Q: An arginine juts from a helix at this site, close to a histidine and a tryptophan. It belongs to the target, a DUF2513 domain-containing protein from Pseudomonas.

Target: MNREKKIIKHVLELANVMGHAPNPEKMTLSEIAKKQNFNAEQTALLVHNVRILDDRGLIVVDKSQNQDATFWTLDRLTWDGHDYLDGLTEKDK

Starting minibinder, 76 residues: HEIAERGENYLIYAVLDKRDQSLALAIEKNGKLVMAADIPSLAALERILDAIRDKNPELYRVLLRVYRRIKREFAQ

Modelled complex:
Amino acid sequence: MNREKKIIKHVLELANVMGHAPNPEKMTLSEIAKKQNFNAEQTALLVHNVRILDDRGLIVVDKSQNQDATFWTLDRLTWDGHDYLDGLTEKDK
Amino acid sequence: HEIAERGENYLIYAVLDKRDQSLALAIEKNGKLVMAADIPSLAALERILDAIRDKNPELYRVLLRVYRRIKREFAQ
């Protein structure tokens, strides 16, 4: 699995966990990256792939804008997101 | 397309999305991640540069180098 696919799978797994938590502390991508000890390269790839996953309808995000930058908060998987994650897990067998 | 620019205390890593000309941006200060954001357009990046020019000139200079590399990519 290449580095982008590892990041995508991790994002989907996190969204799954967050979607099951009652009143979870919603985390921005910056907070997620800090908790995962991502460097700048990994973090930029995280942001890039979250945009792709949102565009594909695989995750739900809350977006806020500050000084023309969009800050995303990861919320949950969509139904298609669950199917996609299941497919990634099956390929790793 | 990936761009990295480094200043004295800052590292900026950016991933350019050619589909909509947006930028996934991550910034480290002194080796610690301080920002992760999506910049939806070059116009948005220009407004960010204007907003930080006086407040954080060091970050401004590093981000300006990222901006110049992106502008060159789109001029092609």
């Amino acid at each position: 699995m290449n580095r982008e696919k590892k990041i995508i799978k991790h994002v989907l797994e996190l969204a799954n966990v967050m979607g099951h938590a009652p009143n979870p502390e919603k985390m921005t991508l910056s907070e997620i990256a800090k908790k995962q000890n991502f460097n700048a390269e990994q973090t930029a790839l995280l942001v890039h792939n979250v945009r792709i996953l949102d565009d594909r309808g695989l995750i739900v995000v809350d977006k806020s804008q500050n000084q023309d930058a969009t800050f995303w908060t990861l919320d949950r998987l969509t139904w298609d997101g669950h199917d996609y994650l299941d497919g990634l897990t099956e390929k790793d067998k | 397309h990936e761009i990295a620019e480094r200043g004295e205390n800052y590292l900026i890593y950016a991933v350019l999305d050619k589909r909509d000309q947006s930028l996934a941006l991550a910034i480290e200060k002194n080796g610690k991640l301080v920002m992760a954001a999506d910049i939806p357009s070059l116009a948005a990046l220009e407004r960010i540069l204007d907003a930080i020019r006086d407040k954080n000139p060091e970050l401004y200079r590093v981000l300006l180098r990222v901006y110049r590399r992106i502008k060159r990519e789109f001029a092609q």

How do the two meet?

A: The binder's sheet lies across the target helix running from A40 to that arginine, R51, while a binder helix reaches the target's D68 loop. All structures and outcomes here are computed, not measured.

Q: Do the binder mutations L33→Y/A36→L/P40→E strengthen predicted binding?

A: No, it gets far weaker, with no reliable placement on the target. Originally L33 rests against the target's A33 and T43, A36 meets its S30, and P40 only grazes it. Larger side chains at 33 and 36 may crowd the interface, but no mutation is isolated.

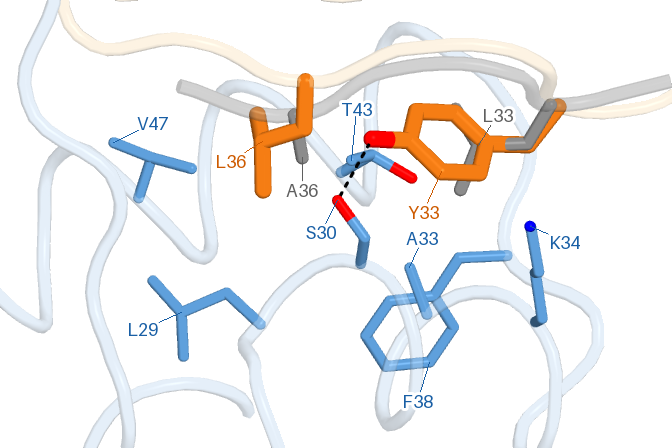
Binder mutations A36→L and L33→Y near target S30, A33 and T43, with old side chains gray, new ones orange and target residues blue. These views use one predicted model apiece and draw its polar contacts as dashes; a bond that most other predictions lack is treated as absent in the text.

Q: Tell me what D17→E/E28→D/L33→P does to predicted affinity.

A: Lowers it sharply, leaving no dependable binding arrangement. The starting D17 forms a salt bridge with target R51, and E28 hydrogen-bonds to the backbone of target A40. Changing their lengths could spoil both, and proline, lacking a backbone NH, may distort the strand at 33.

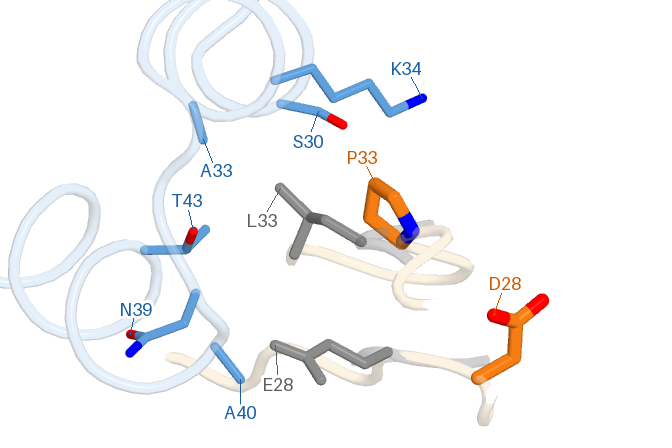
L33→P and E28→D, overlaid on the earlier design's pose, near target A33, A40 and T43.

Q: So if I introduce V15→I/K55→A, does predicted binding go down?

A: No, it holds about steady, so the starting design remains the running best. I15 keeps valine's contacts with target A44 and H48 and adds L45, while binder R19 loses its salt bridge to target D55. Position 55 of the binder makes no lasting contact either way.

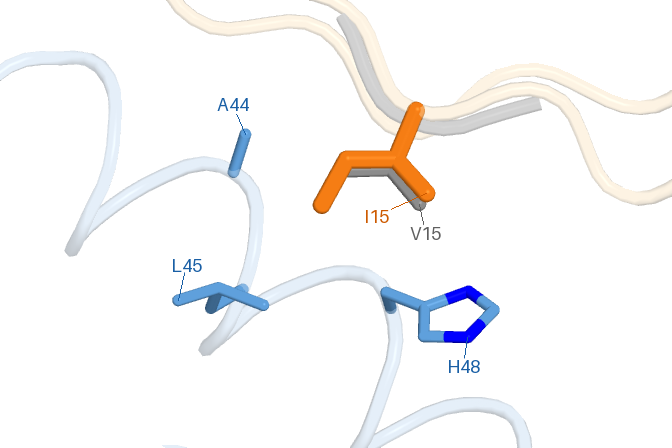
V15→I beside target A44, L45 and H48.

Q: How does A24→Y/D38→L/I39→N alter the way the binder recognises the target?

A: Predicted recognition worsens greatly, and no trustworthy complex emerges. A24 sits against target V47 and H48, probably with little room for a ring. Leucine cannot reproduce D38's salt bridge to target R51, and asparagine replaces the nonpolar I39 beside target A69.

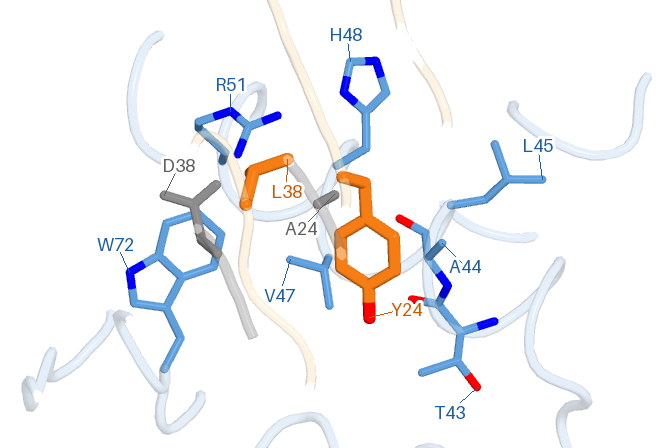
D38→L and A24→Y, overlaid on the earlier design's pose, near target V47, H48, R51 and W72.

Q: Does A24→W/D38→V give better predicted affinity than the running best has?

A: No, far poorer, again without a settled position on the target. Binder I39 is intact this time, so changing 24 and 38 is enough. The large ring facing target V47 and H48 is a plausible cause, though the acid near target R51 disappears too.

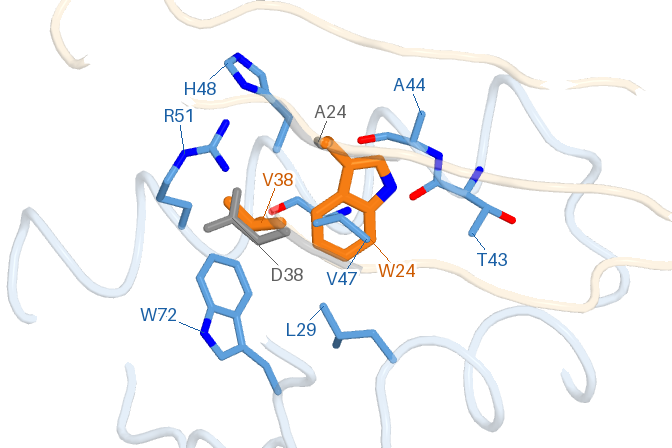
D38→V and A24→W, overlaid on the earlier design's pose, near target V47, H48, R51 and W72.

Q: Tell me whether Y13→V/L33→I leaves predicted binding better or worse than the running best.

A: Better, and both mutations carry forward. V13 covers the same target residues as tyrosine, A40, E41 and A44, while I33 adds target A40 to A33 and T43. Binder E2 and A36 gain contact with target E41 and L29 respectively, although R19 loses its bridge to target D55. Both new residues are beta-branched, which suits strands and may seat the sheet more snugly.

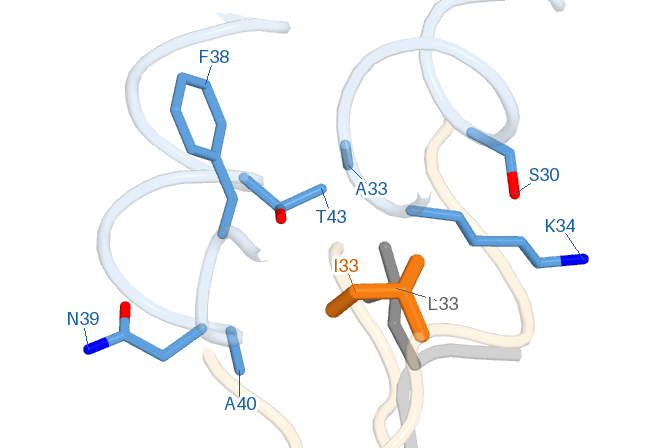
L33→I beside target A33, A40 and T43.

Q: Does V13→F/I33→V/A37→E strengthen binding in the model?

A: No, it becomes much weaker, and the binder's placement is uncertain. The mutations restore a ring at 13, shorten the side chain facing target A40 and T43, and put a charge where A37 touches target F71. Tyrosine fits at 13 in the starting design, so bulk there seems an incomplete explanation.

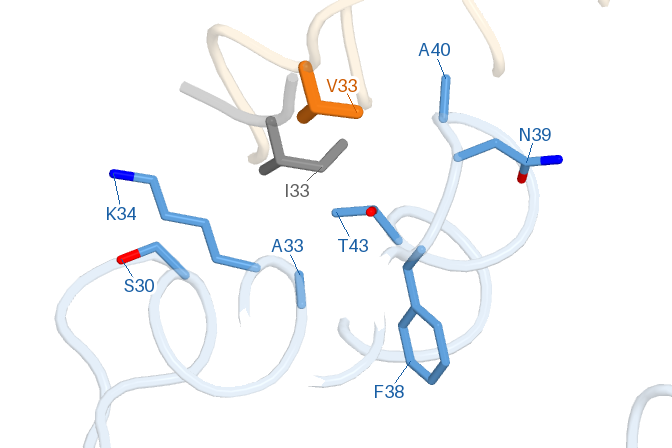
I33→V near target A33, A40 and T43.

Q: What does E2→R/A36→Q do to expected affinity?

A: Lowers it greatly, with no convincing complex. E2 lies near the like-charged target E41, so arginine might seem attractive, but it also forms a salt bridge with target R3, which arginine would repel. Glutamine may also be too long for A36's place against target L29 and S30.

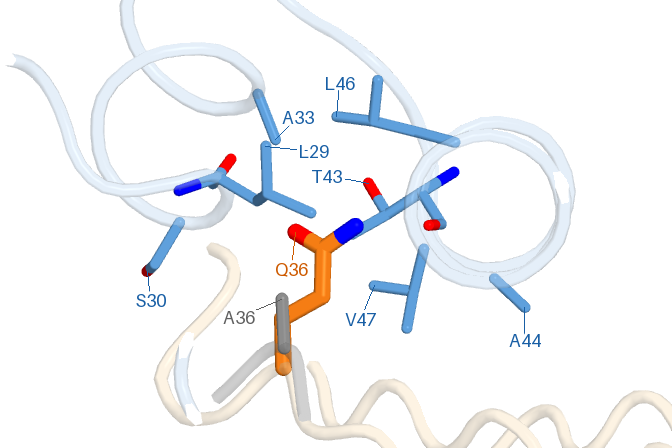
A36→Q, overlaid on the earlier design's pose, near target L29, S30 and T43.

Q: If I introduce M35→F/D38→E/A51→R, does predicted binding drop?

A: No, it goes up, making this candidate the running best. F35 touches target F71, as methionine does. Just before the change, D38 has only its backbone hydrogen bond to target T70; the longer E38 keeps that and forms a salt bridge with target R51. The binder's new R51 pairs with target D68, which alanine cannot reach, and binder R19 regains target D55. Charge matching plausibly helps, though the credit is shared.

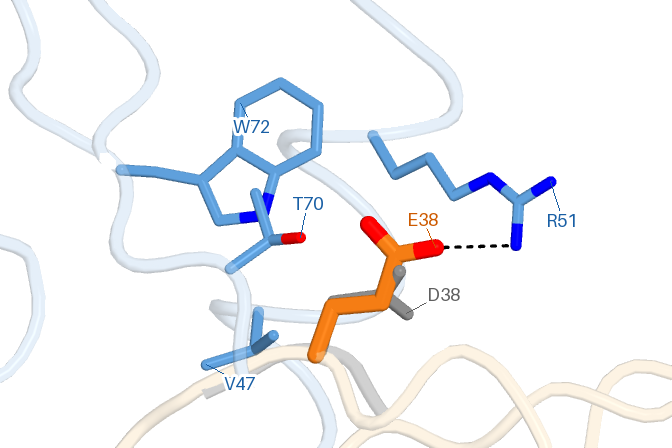
D38→E beside target R51, T70 and W72.

Q: How does L16→V/A37→L/R51→K alter predicted recognition?

A: It worsens. Binder K51 keeps the bridge to target D68 and adds a hydrogen bond to Q67, while V16 loses a faint touch on target H48. L37 reaches target A69 as well as F71, but binder I39 and F35 lose their contacts with those same residues. The leucine may be displacing its neighbours.

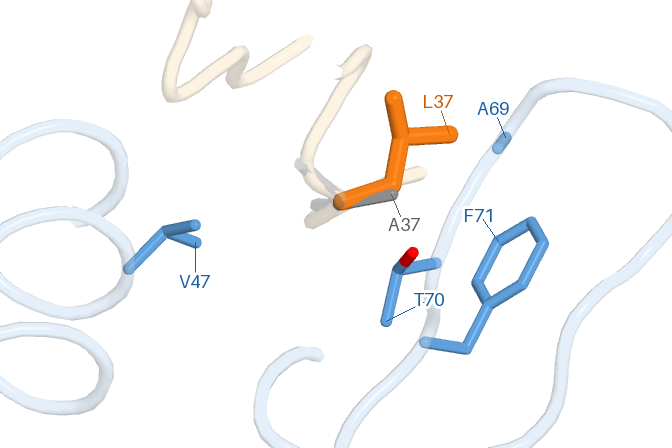
A37→L beside target A69, T70 and F71.

Q: Does A26→M/I39→K/P40→H give better computed affinity than the running best?

A: No, far poorer, and the model cannot place the binder reliably. A26 nestles among target A40, T43 and A44, where methionine probably lacks room. The candidate also puts a charge in place of I39, beside target A69, and removes a loop proline, so the cause stays open.

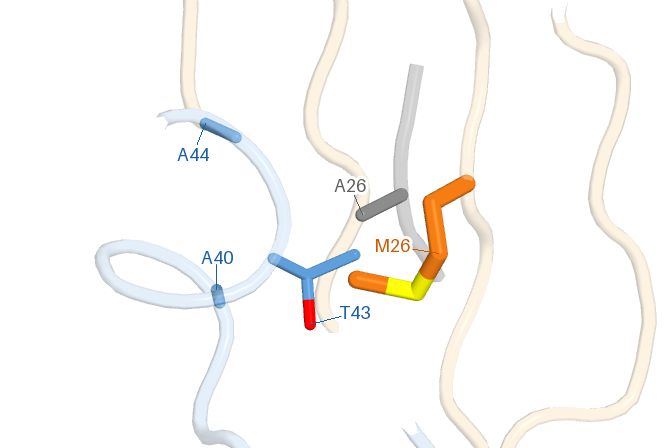
A26→M near target A40, T43 and A44.

Q: Does E38→M/R47→H/R51→K leave predicted binding better or worse?

A: Neither; it looks about equal, and the running best stays. M38 loses the salt bridge but lies against target R51 and W72 and keeps the backbone bond to T70. H47 trades arginine's bridge to target D68 for hydrogen bonds to Q67 and D68, while binder K51 still pairs with D68. An acid at 38 therefore looks dispensable in this combination.

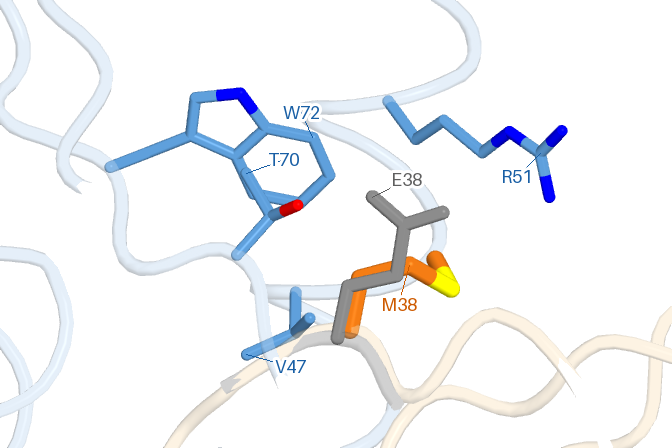
E38→M beside target R51, T70 and W72.

Q: Does L11→T/D20→R/A36→D strengthen predicted binding?

A: Yes, and all three join the running best. Where alanine simply touches target S30, D36 hydrogen-bonds to its side chain and backbone and also meets T43. R20 gives up aspartate's bridge to target R51, lies alongside it despite their like charges, and pairs with target D55. Binder D17 and R19 lose their salt bridges, and T11 only brushes target A40, which leucine contacts firmly. The bonds around S30 may outweigh those losses.

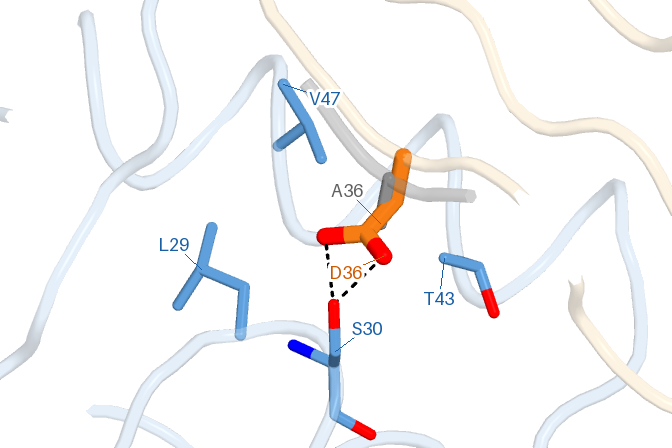
A36→D beside target L29, S30 and T43.

Q: Tell me what E28→N/D36→S/E38→N does to modelled affinity.

A: Lowers it. N28 loses the hydrogen bond to the backbone of target A40. S36 still bonds to target S30, but no longer to its backbone, and N38 keeps the backbone link to target T70 without bridging to R51. Binder D17 recovers its bridge to target R51, apparently too little to compensate.

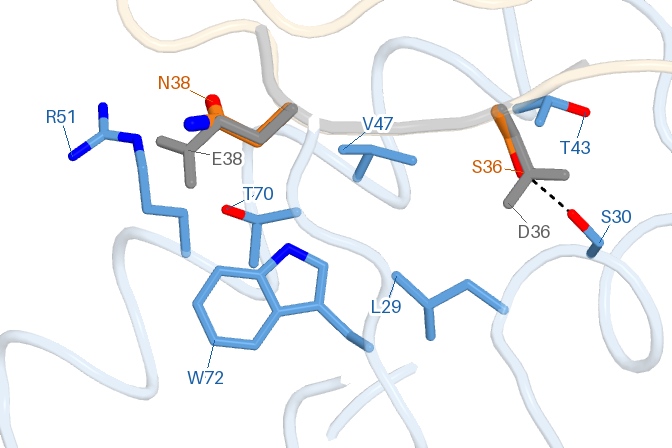
D36→S and E38→N near target S30, R51 and T70.

Q: With A37→V/R47→Q, does predicted binding go down?

A: Yes, steeply. R47 has a salt bridge to target D68 and a hydrogen bond to the Q67 backbone, whereas Q47 makes no stable contact. V37 adds target A69, but as with leucine there, binder F35 and I39 lose target F71 and A69. Binder E28 also loses its hydrogen bond. Crowding at 37 and a weaker hold on the loop could both contribute.

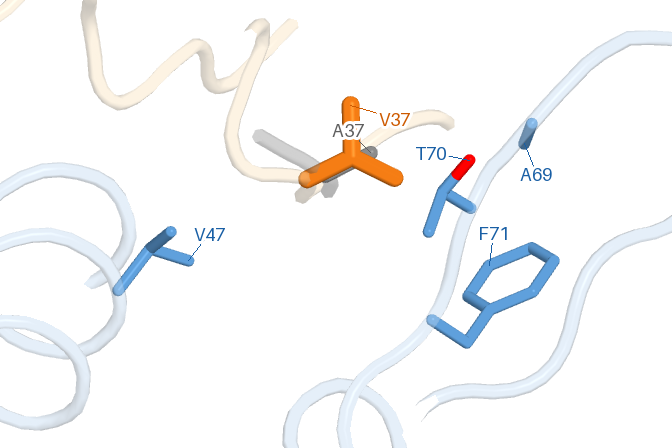
A37→V beside target A69, T70 and F71.

Q: How does E2→I/A24→G/D36→P change recognition in the model?

A: Recognition worsens. I2 removes the like-charge clash with target E41 and touches L45. However, G24 gives up alanine's close fit against target V47 and H48, and P36 contacts target L29 and S30 without aspartate's hydrogen bonds. Those losses probably dominate.

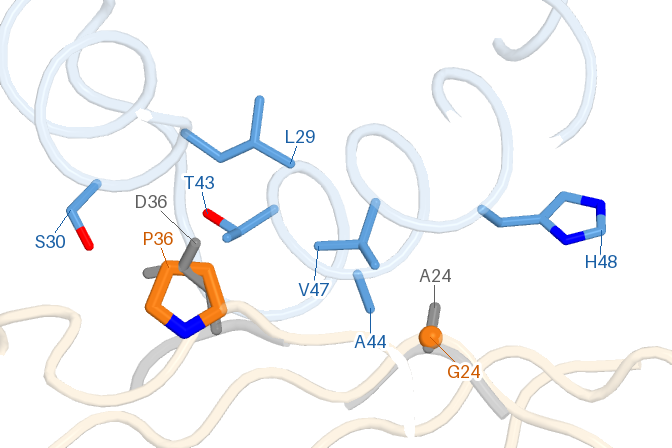
D36→P and A24→G near target L29, S30, V47 and H48.

Q: Does I33→T/A37→I/I48→Y give better predicted affinity than the running best?

A: No, far poorer, with no credible bound arrangement. Threonine is smaller and more polar than I33, which meets target A40 and T43. The other mutations add bulk where A37 touches target F71 and I48 touches target D68. Crowding at 37 would fit the earlier candidates, but it is not isolated here.

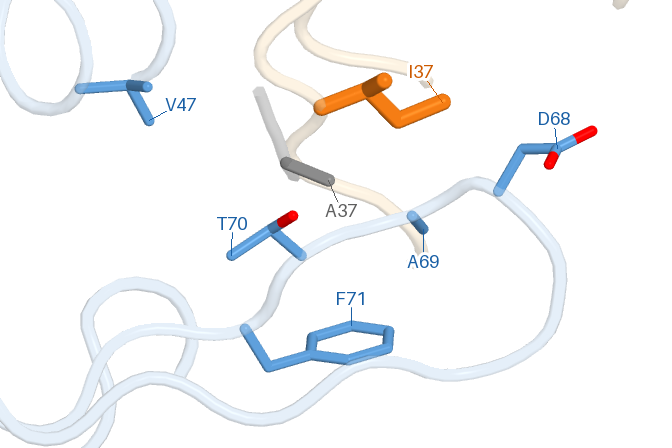
A37→I near target A69, T70 and F71.

Q: Which design comes out best overall?

A: The one carrying L11→T/Y13→V/D20→R/L33→I/M35→F/A36→D/D38→E/A51→R. It is predicted to bind far better than the start, with a confidently modelled interface.

Final sequence: HEIAERGENYTIVAVLDKRRQSLALAIEKNGKIVFDAEIPSLAALERILDRIRDKNPELYRVLLRVYRRIKREFAQ

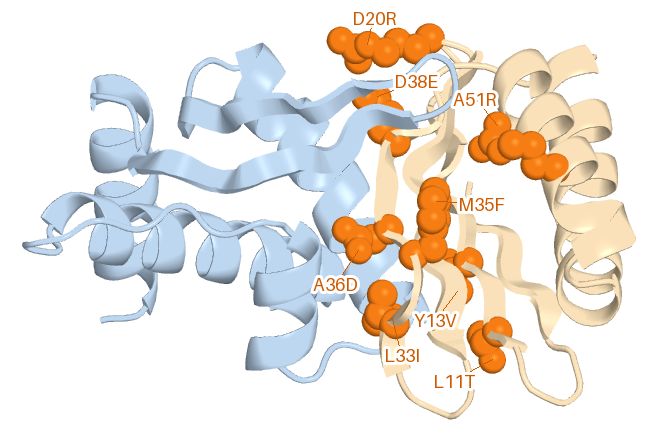
The whole final complex, with the target pale blue, the binder pale orange and side chains that differ from the start as orange spheres.

Q: What does this target want from a binder?

A: The predictions favor a compact nonpolar face against the target helix from A40 to H48: valine at binder position 13, valine or isoleucine at 15, alanine at 24 and 26, and isoleucine at 33. Along the target's A69 to F71 strand, they favor a small A37 between nonpolar F35 and I39, with the backbone of 38 bonded to target T70.

Around that core, they favor matched polar partners: binder D36 for target S30, E28 for the target's A40 backbone, and R20 for target D55. Position 38 suits a long side chain reaching target R51, either glutamate or, in one combination, methionine. Target D68 is best served by arginines at binder 47 and 51, though histidine and lysine together do about as well.

They disfavor rings or glycine at 24, a long side chain at 26, anything larger than alanine at 37, polar replacements for I39, and giving up the polar contacts at 36 or 47. Every candidate combines mutations, so these preferences are inferences, firmest where a pattern recurs.